# Fitting a nanobody to an HNH endonuclease

How does a binder grip a surface whose charged groups are already well served by water? This site on an HNH endonuclease from Caudoviricetes mixes acidic loops with helices and strands bearing basic and hydrophobic side chains. Any polar group that a binder covers needs a partner to replace the water it loses.

Target sequence: MIEVWRTIAEFPMYEIEKTSKRIRNTHTKRILKPNKPHMYGLRKDFKYYMRSANILHADTFIRPHDDGSLWRTVPEFENYEMNEDGEVRHKRSLRKLFKMWYGNVDCVNFWRDGKTHTRSVSPLLRKIWSEEAA

Starting nanobody (VHH): QVQLVESGGGVVQPGRSLRLSCAASGFFRSIDWMGWYRQAPGKQRELVARIFHDGNSTNYADSVKGRFTISRDNSKNTMYLQMNSLKPEDTAVYYCAALIIDYGGDTKRYWGQGTQVTVSS

The two are predicted to dock like this:
């Protein structure tokens, strides 16, 4: 079985395996134990961060789809960005959020501070992309 | 199916005015923003003006600010571009674009076929 290990860009001290999503130290090759299923404590700059192996895998092996569009940060939800066509994605994983319909408006759910925050797409699109937002 | 149909293009002398119209028709839930893009020979397509659903929030290219005015009539799914003080540099094919929301929840940008605007002495 051929393993494929690649450096995790945000945490260059660690590598992730393409199939198993196991994480190891880049230098020592020691395989880390997860804190919870799929959740790892990783260190960078003497700080400790909890990260999902699924997200790190997507960041490392599933190249972000670059459609050439411009993206701007969503106010209040700095981990997310919106393009001119009203698509919303997480900045790190580049996974697009699903839109939901409530009362004939398109909405998206943002995750922040352990909570889900629902916002309508059209007002955000206008806020982010009109000249007044600059 | 969705269609955007432009009208109002033509040949005019420098300093004159034209008014472009774009009407959206077909099966869709709503239209978010509508806008005009233009492409001159040998150049990339550029945003000229855009107007959002509220009818007040806009974008304009620097080259047309003060000369062009975009508006929309949501009851007719139609937008207009009033082009005043036209210059030879405004010569291009003008394309209508709209961000359209269908009943399946998809949001997509649609394009018209384009209308030629020629400004020459």
């Amino acid at each position: 079985m051929i393993e494929v290990w690649r450096t995790i860009a945000e945490f260059p001290m660690y590598e992730i395996e393409k199939t198993s999503k196991r994480i190891r130290n880049t230098h020592t090759k020691r395989i880390l134990k997860p804190n919870k299923p799929h959740m790892y404590g990783l260190r960078k700059d003497f700080k400790y961060y909890m990260r999902s192996a699924n997200i790190l895998h997507a960041d490392t092996f599933i190249r972000p789809h670059d459609d050439g569009s411009l993206w701007r940060t969503v106010p209040e939800f700095e981990n997310y960005e919106m393009n001119e066509d009203g698509e919303v994605r997480h900045k790190r994983s580049l996974r697009k959020l699903f839109k939901m319909w409530y009362g004939n408006v398109d909405c998206v759910n943002f995750w922040r501070d352990g909570k889900t925050h629902t916002r309508s797409v059209s007002p955000l699109l206008r806020k982010i992309w009109s000249e007044e937002a600059a | 199916q969705v269609q955007l149909v432009e009208s109002g293009g033509g040949v005019v002398q420098p300093g004159r005015s034209l008014r472009l119209s774009c009407a959206a028709s077909g099966f869709f839930r709503s239209i978010d923003w509508m806008g005009w893009y233009r492409q001159a020979p040998g150049k990339q397509r550029e945003l000229v003006a855009r107007i959002f659903h509220d009818g007040n929030s806009t974008n304009y290219a620097d080259s047309v600010k003060g000369r062009f005015t975009i508006s929309r009539d949501n009851s007719k799914n139609t937008m207009y571009l009033q082009m005043n003080s036209l210059k030879p540099e405004d010569t291009a094919v003008y394309y209508c674009a709209a961000l359209i929301i269908d009943y399946g929840g998809d949001t997509k940008r649609y394009w018209g076929q384009g209308t030629q605007v020629t400004v020459s002495s």

All structures and outcomes here are computed rather than measured, with each effect resting on a score for a modelled interface. Numbering is sequential along each chain and follows no antibody scheme. Each variant is built on and compared with the reference, the best design so far.

## F52E

In the binder's CDR2, F52 rests against target L125, R126, W129 and S130. Can glutamate take its place?

Prediction: The modelled interface deteriorates sharply, and no reliable pose emerges. A charge is probably costly against this largely hydrophobic patch, even with an arginine nearby.

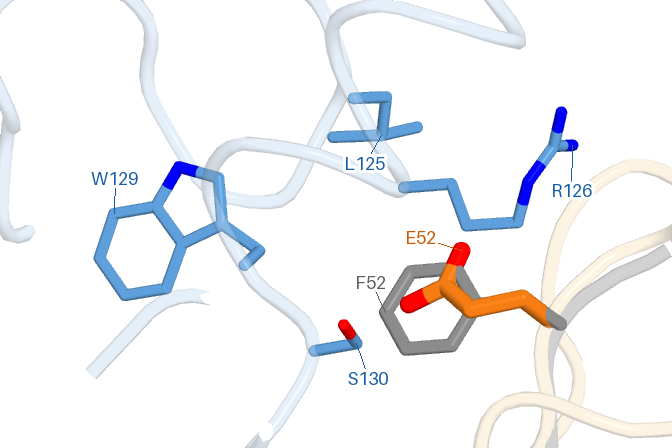
F52E laid onto the reference pose, with the old side chain gray, the new one orange, and target L125, R126, W129 and S130 blue. Dashes in these pictures mark polar contacts in a single prediction; only those that persist from model to model count as bonds in the text.

## L99F

L99 in CDR3 lies against target D85. What happens when it becomes phenylalanine?

Prediction: Predicted affinity falls steeply. The binder cannot be placed with confidence, so contacts offer no explanation, though the ring may be too bulky here.

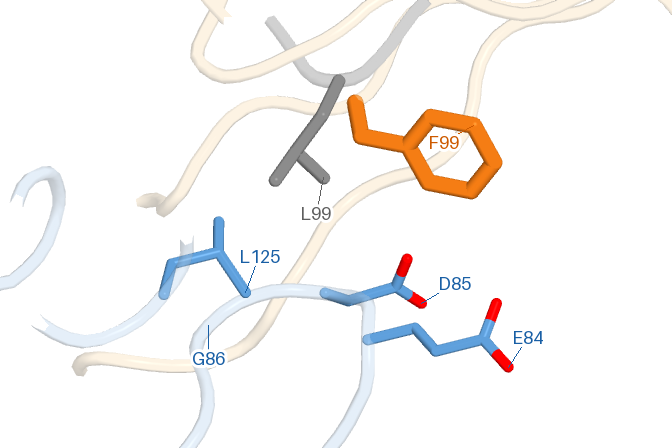
L99F overlaid on the reference pose, near target E84, D85, G86 and L125.

## D32L

D32 in CDR1 hydrogen-bonds to target S122. How does leucine, which lacks a polar side chain, compare?

Prediction: The variant is predicted to bind better and becomes the reference. L32 nestles against target S122 and L125, while binder I101 gains contact with target D106. Covering nonpolar helix surface seems to be worth more than the old hydrogen bond.

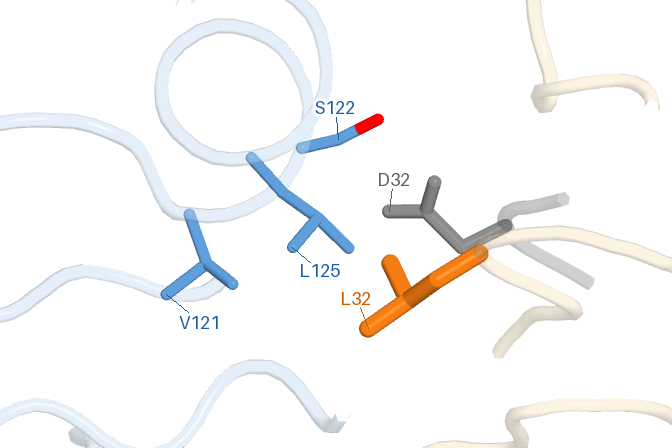
D32L beside target V121, S122 and L125.

## W33K

Next in CDR1, W33 donates a hydrogen bond to the backbone of target E84. Does lysine suit this acidic neighbourhood?

Prediction: Predicted binding is greatly reduced, with no dependable pose. A flexible lysine presumably replaces neither the indole's broad surface nor its rigidly held donor.

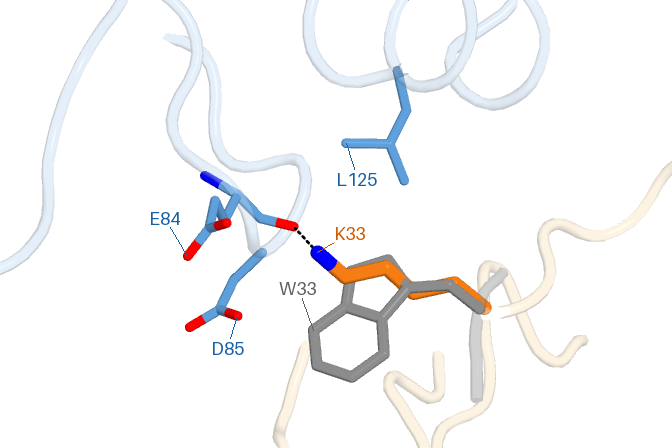
W33K with target E84, D85 and L125.

## F52T

Binder F52 covers target L125, R126, W129 and S130. Would threonine, small and uncharged, serve there?

Prediction: This variant is far inferior by the score. Its placement is uncertain, but threonine is probably too short to span the patch.

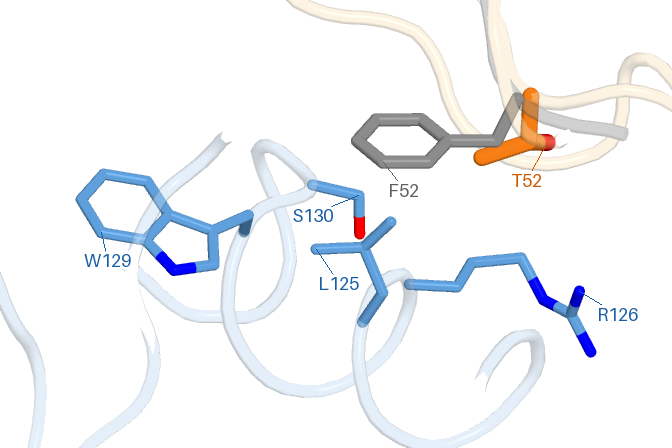
F52T set on the reference pose, facing target L125, R126, W129 and S130.

## R29S

R29 in CDR1 leans on target W101 and forms a salt bridge with target D106. What follows from shortening it to serine?

Prediction: Predicted affinity falls. S29 only grazes target W101 and N104. In CDR3, I101 and the backbone of Y103 now reach target W101, and T107 bonds to target D106, but these gains apparently cannot repay the loss of arginine's reach and charge.

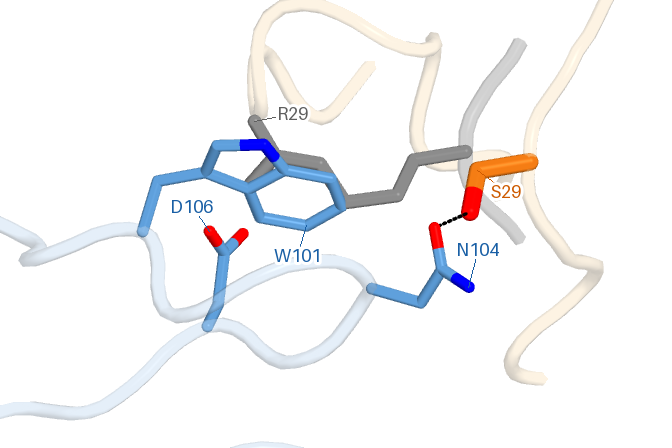
R29S near target W101, N104 and D106.

## F52I

Isoleucine is hydrophobic, like binder F52. Can it take over the contacts with target L125, R126, W129 and S130?

Prediction: The variant is predicted to bind much worse and finds no convincing pose. Hydrophobicity alone appears insufficient, perhaps because a branched chain cannot mimic a flat ring.

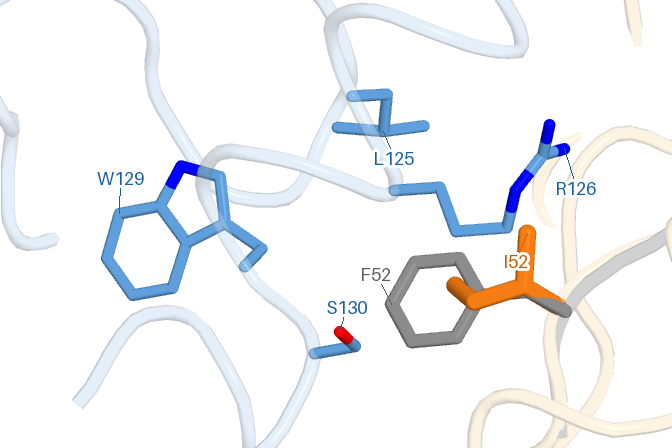
F52I superimposed on the reference pose, with target L125, R126, W129 and S130.

## D54P

D54 in CDR2 lies along target R126 and pairs with its charge. What does a loop-stiffening proline do?

Prediction: The modelled interface deteriorates. P54 still touches R126, and the backbone of binder H53 gains a hydrogen bond to target S122. The missing salt bridge is the likely cost.

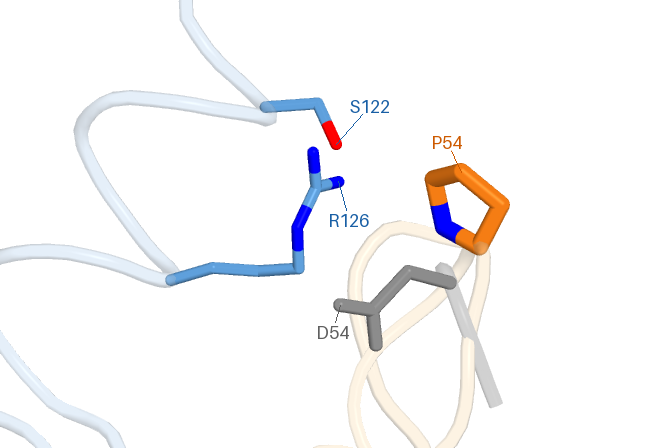
D54P beside target S122 and R126.

## H53D and L99N

H53 in CDR2 just brushes target S122, and binder L99 sits against target D85. How do aspartate at 53 and asparagine at 99 fare together?

Prediction: Predicted affinity rises, and both mutations enter the reference. D53 hydrogen-bonds to S122 and forms a salt bridge with target R126, while N99 stays against D85 and bonds to its backbone. Binder L32 also reaches target V121, and binder T107 engages target D85 and E87. Both new side chains find plausible polar partners, so neither can take sole credit.

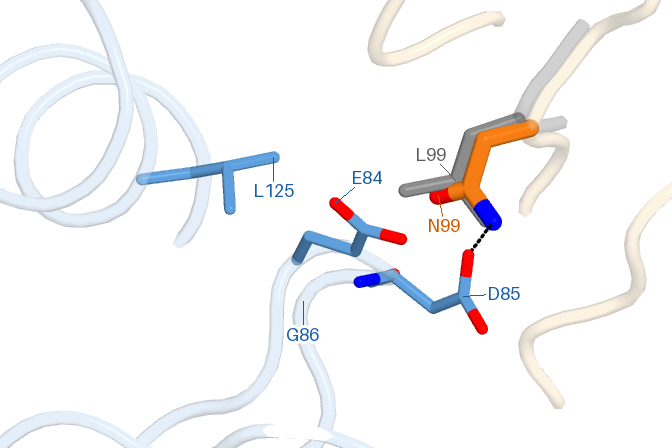
L99N among target E84, D85, G86 and L125.

## N59S

N59 in CDR2 hydrogen-bonds to the backbone of target W129 and contacts target E131. Can serine do that job?

Prediction: Predicted binding is reduced. S59 keeps the E131 contact but loses the hydrogen bond, probably because its hydroxyl falls short.

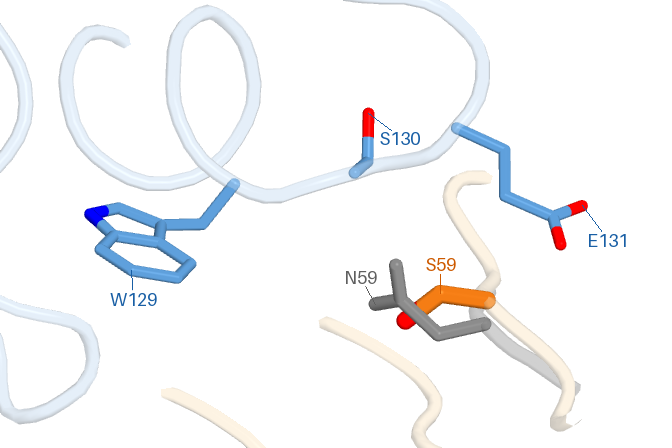
N59S with target W129, S130 and E131.

## N99L and T107N

In CDR3, N99 bonds to the backbone of target D85, while T107 touches D85 and bonds to target E87 and K99. What if leucine returns at 99 and asparagine takes position 107?

Prediction: Predicted binding is essentially unchanged, and the reference keeps N99 and T107. L99 touches D85 without bonding, but N107 bonds to that backbone and to target K99. The backbone of binder G105 also bonds to K99, while binder L32 leaves target V121. Gains and losses may cancel, with the D85 bond passing to another donor.

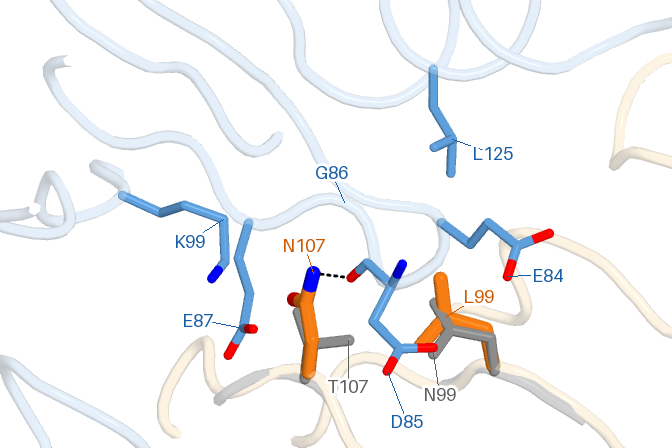
N99L and T107N, with the old binder laid onto the new pose, near target D85, E87 and K99.

## F52Q

Glutamine offers length and a flat, neutral amide. Can it stand in for binder F52 against target L125, R126, W129 and S130?

Prediction: By the score, it is far inferior. Q52 contacts L125 and R126 but loses W129 and S130, while binder R29 gains a bond to the backbone of target K99. Together with the other substitutions here, this suggests that the patch needs the ring's whole nonpolar face.

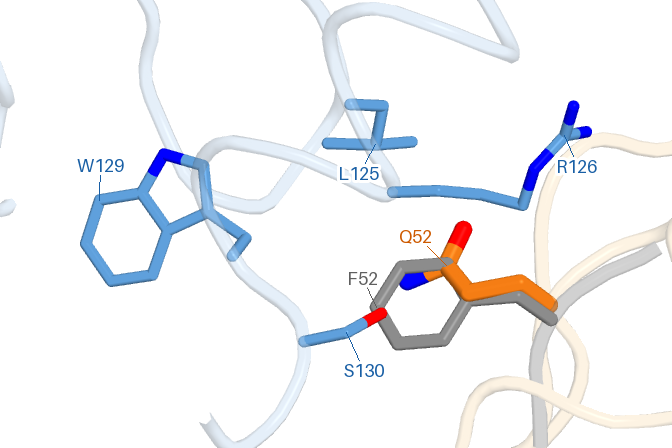
F52Q facing target L125, R126, W129 and S130.

## S57D and N99Y

S57 in CDR2 touches target R126, and binder N99 bonds to the backbone of target D85. What comes of aspartate at 57 with tyrosine at 99?

Prediction: Predicted affinity falls a long way, leaving no trustworthy pose. Crowding by tyrosine would echo L99F, but either mutation could be responsible.

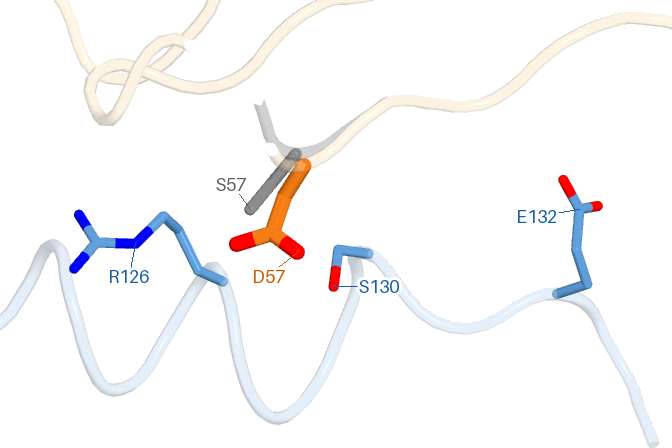
S57D near target R126, S130 and E132.

## I101S

I101 in CDR3 rests against target K99 and D106. How does a small hydroxyl side chain compare?

Prediction: The modelled interface improves, making this the new reference. S101 hydrogen-bonds to target D106, and a polar group probably suits these charged neighbours better than a hydrocarbon. Binder R50 gains a bond to the backbone of target W129. Binder T107 trades its packing against target D85 and its bond to E87 for a D85 backbone bond and packing against target K99, while binder L32 loses target V121.

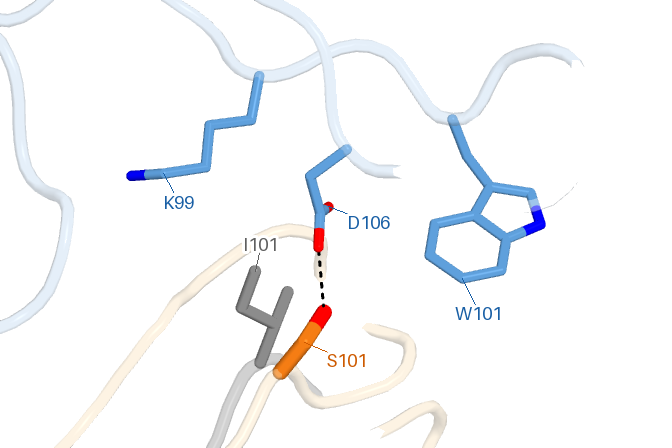
I101S with target K99, W101 and D106.

## D53T

Binder D53 bonds to target S122 and pairs with the charge of target R126. Is a neutral threonine equivalent?

Prediction: The variant is predicted to bind worse. T53 hydrogen-bonds to both residues, which suggests that the lost charge matters. Binder T107 gains bonds to target E87, but the binder's own D106 also approaches E87, possibly adding repulsion.

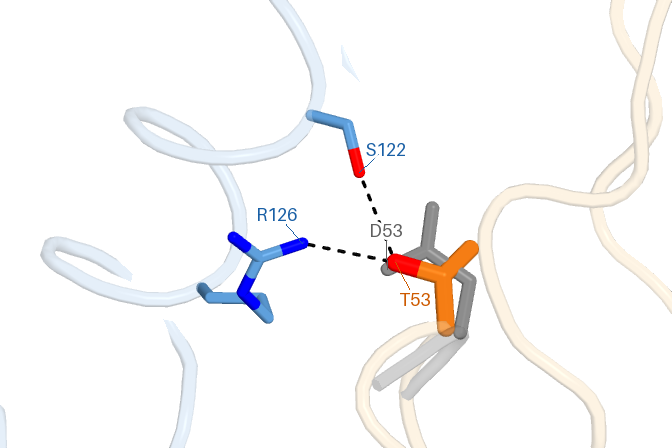
D53T beside target S122 and R126.

## R50A

R50 in CDR2 forms a salt bridge with target E84 and bonds to the backbone of target W129. What does trimming it to alanine do?

Prediction: The modelled interface deteriorates severely. A50 has no lasting contact with the target. Binder T58 loses its backbone bond to target E131, and binder T107 loosens its hold on target D85 and K99. New bonds from binder N59 to E131 and binder N99 to D85 do not compensate. The arginine probably braces separate parts of the site.

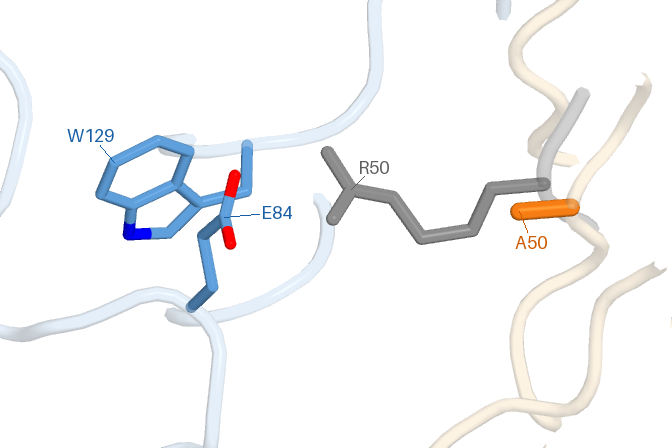
R50A with target E84 and W129.

## D53E and D54T

Binder D53 and D54 both form salt bridges with target R126, and D53 also bonds to target S122. What about glutamate at 53 and threonine at 54?

Prediction: Predicted binding is reduced. E53 keeps the S122 bond and T54 touches R126, but neither forms a salt bridge. That loss is the likely cause, though the mutations' shares cannot be separated.

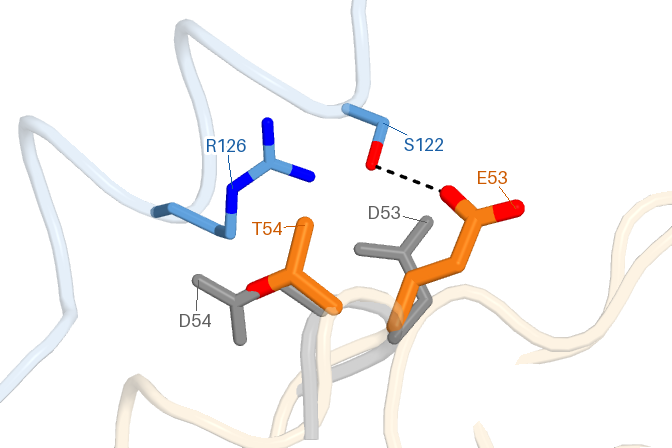
D53E and D54T beside target S122 and R126.

## What this target wants

The best design of the series carries D32L, H53D, L99N and I101S. Its interface is modelled with confidence, and it is predicted to bind far better than the start.

Final sequence: QVQLVESGGGVVQPGRSLRLSCAASGFFRSILWMGWYRQAPGKQRELVARIFDDGNSTNYADSVKGRFTISRDNSKNTMYLQMNSLKPEDTAVYYCAANISDYGGDTKRYWGQGTQVTVSS

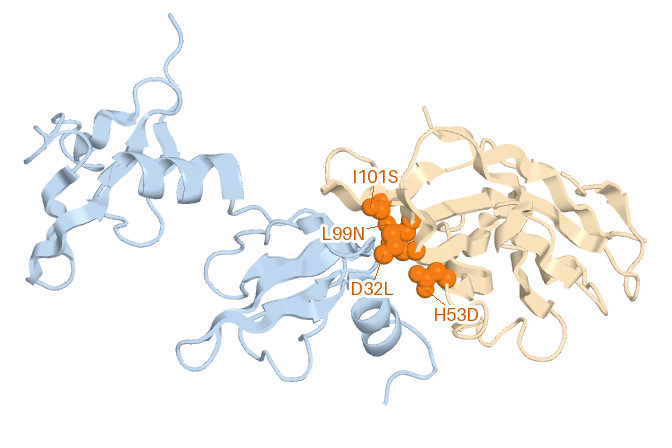
The final complex, with the target pale blue, the binder pale orange, and side chains that differ from the start as orange spheres.

The predictions favor a hydrophobic core surrounded by matched polar groups. On the binder, F52 supplies an aromatic face for target L125, R126 and W129, and L32 adds nonpolar cover on L125. Binder W33 and R50 both hold target E84, and the replacement tried for each is predicted to be very costly.

Around this core, the predictions favor aspartates at binder 53 and 54 for target R126, arginine at 29 for target W101 and D106, and asparagine at 59 to reach the target backbone. In CDR3, serine is preferred to isoleucine at 101. Asparagine fits at 99, though its benefit is never isolated. Binder K65 pairs with target E131, and binder R109 with target E84 and D85, but neither is tested by mutation.

The modelled results argue against smaller or polar replacements for binder F52, aromatic bulk at 99, and mutations that give up a salt bridge, even when new hydrogen bonds appear elsewhere.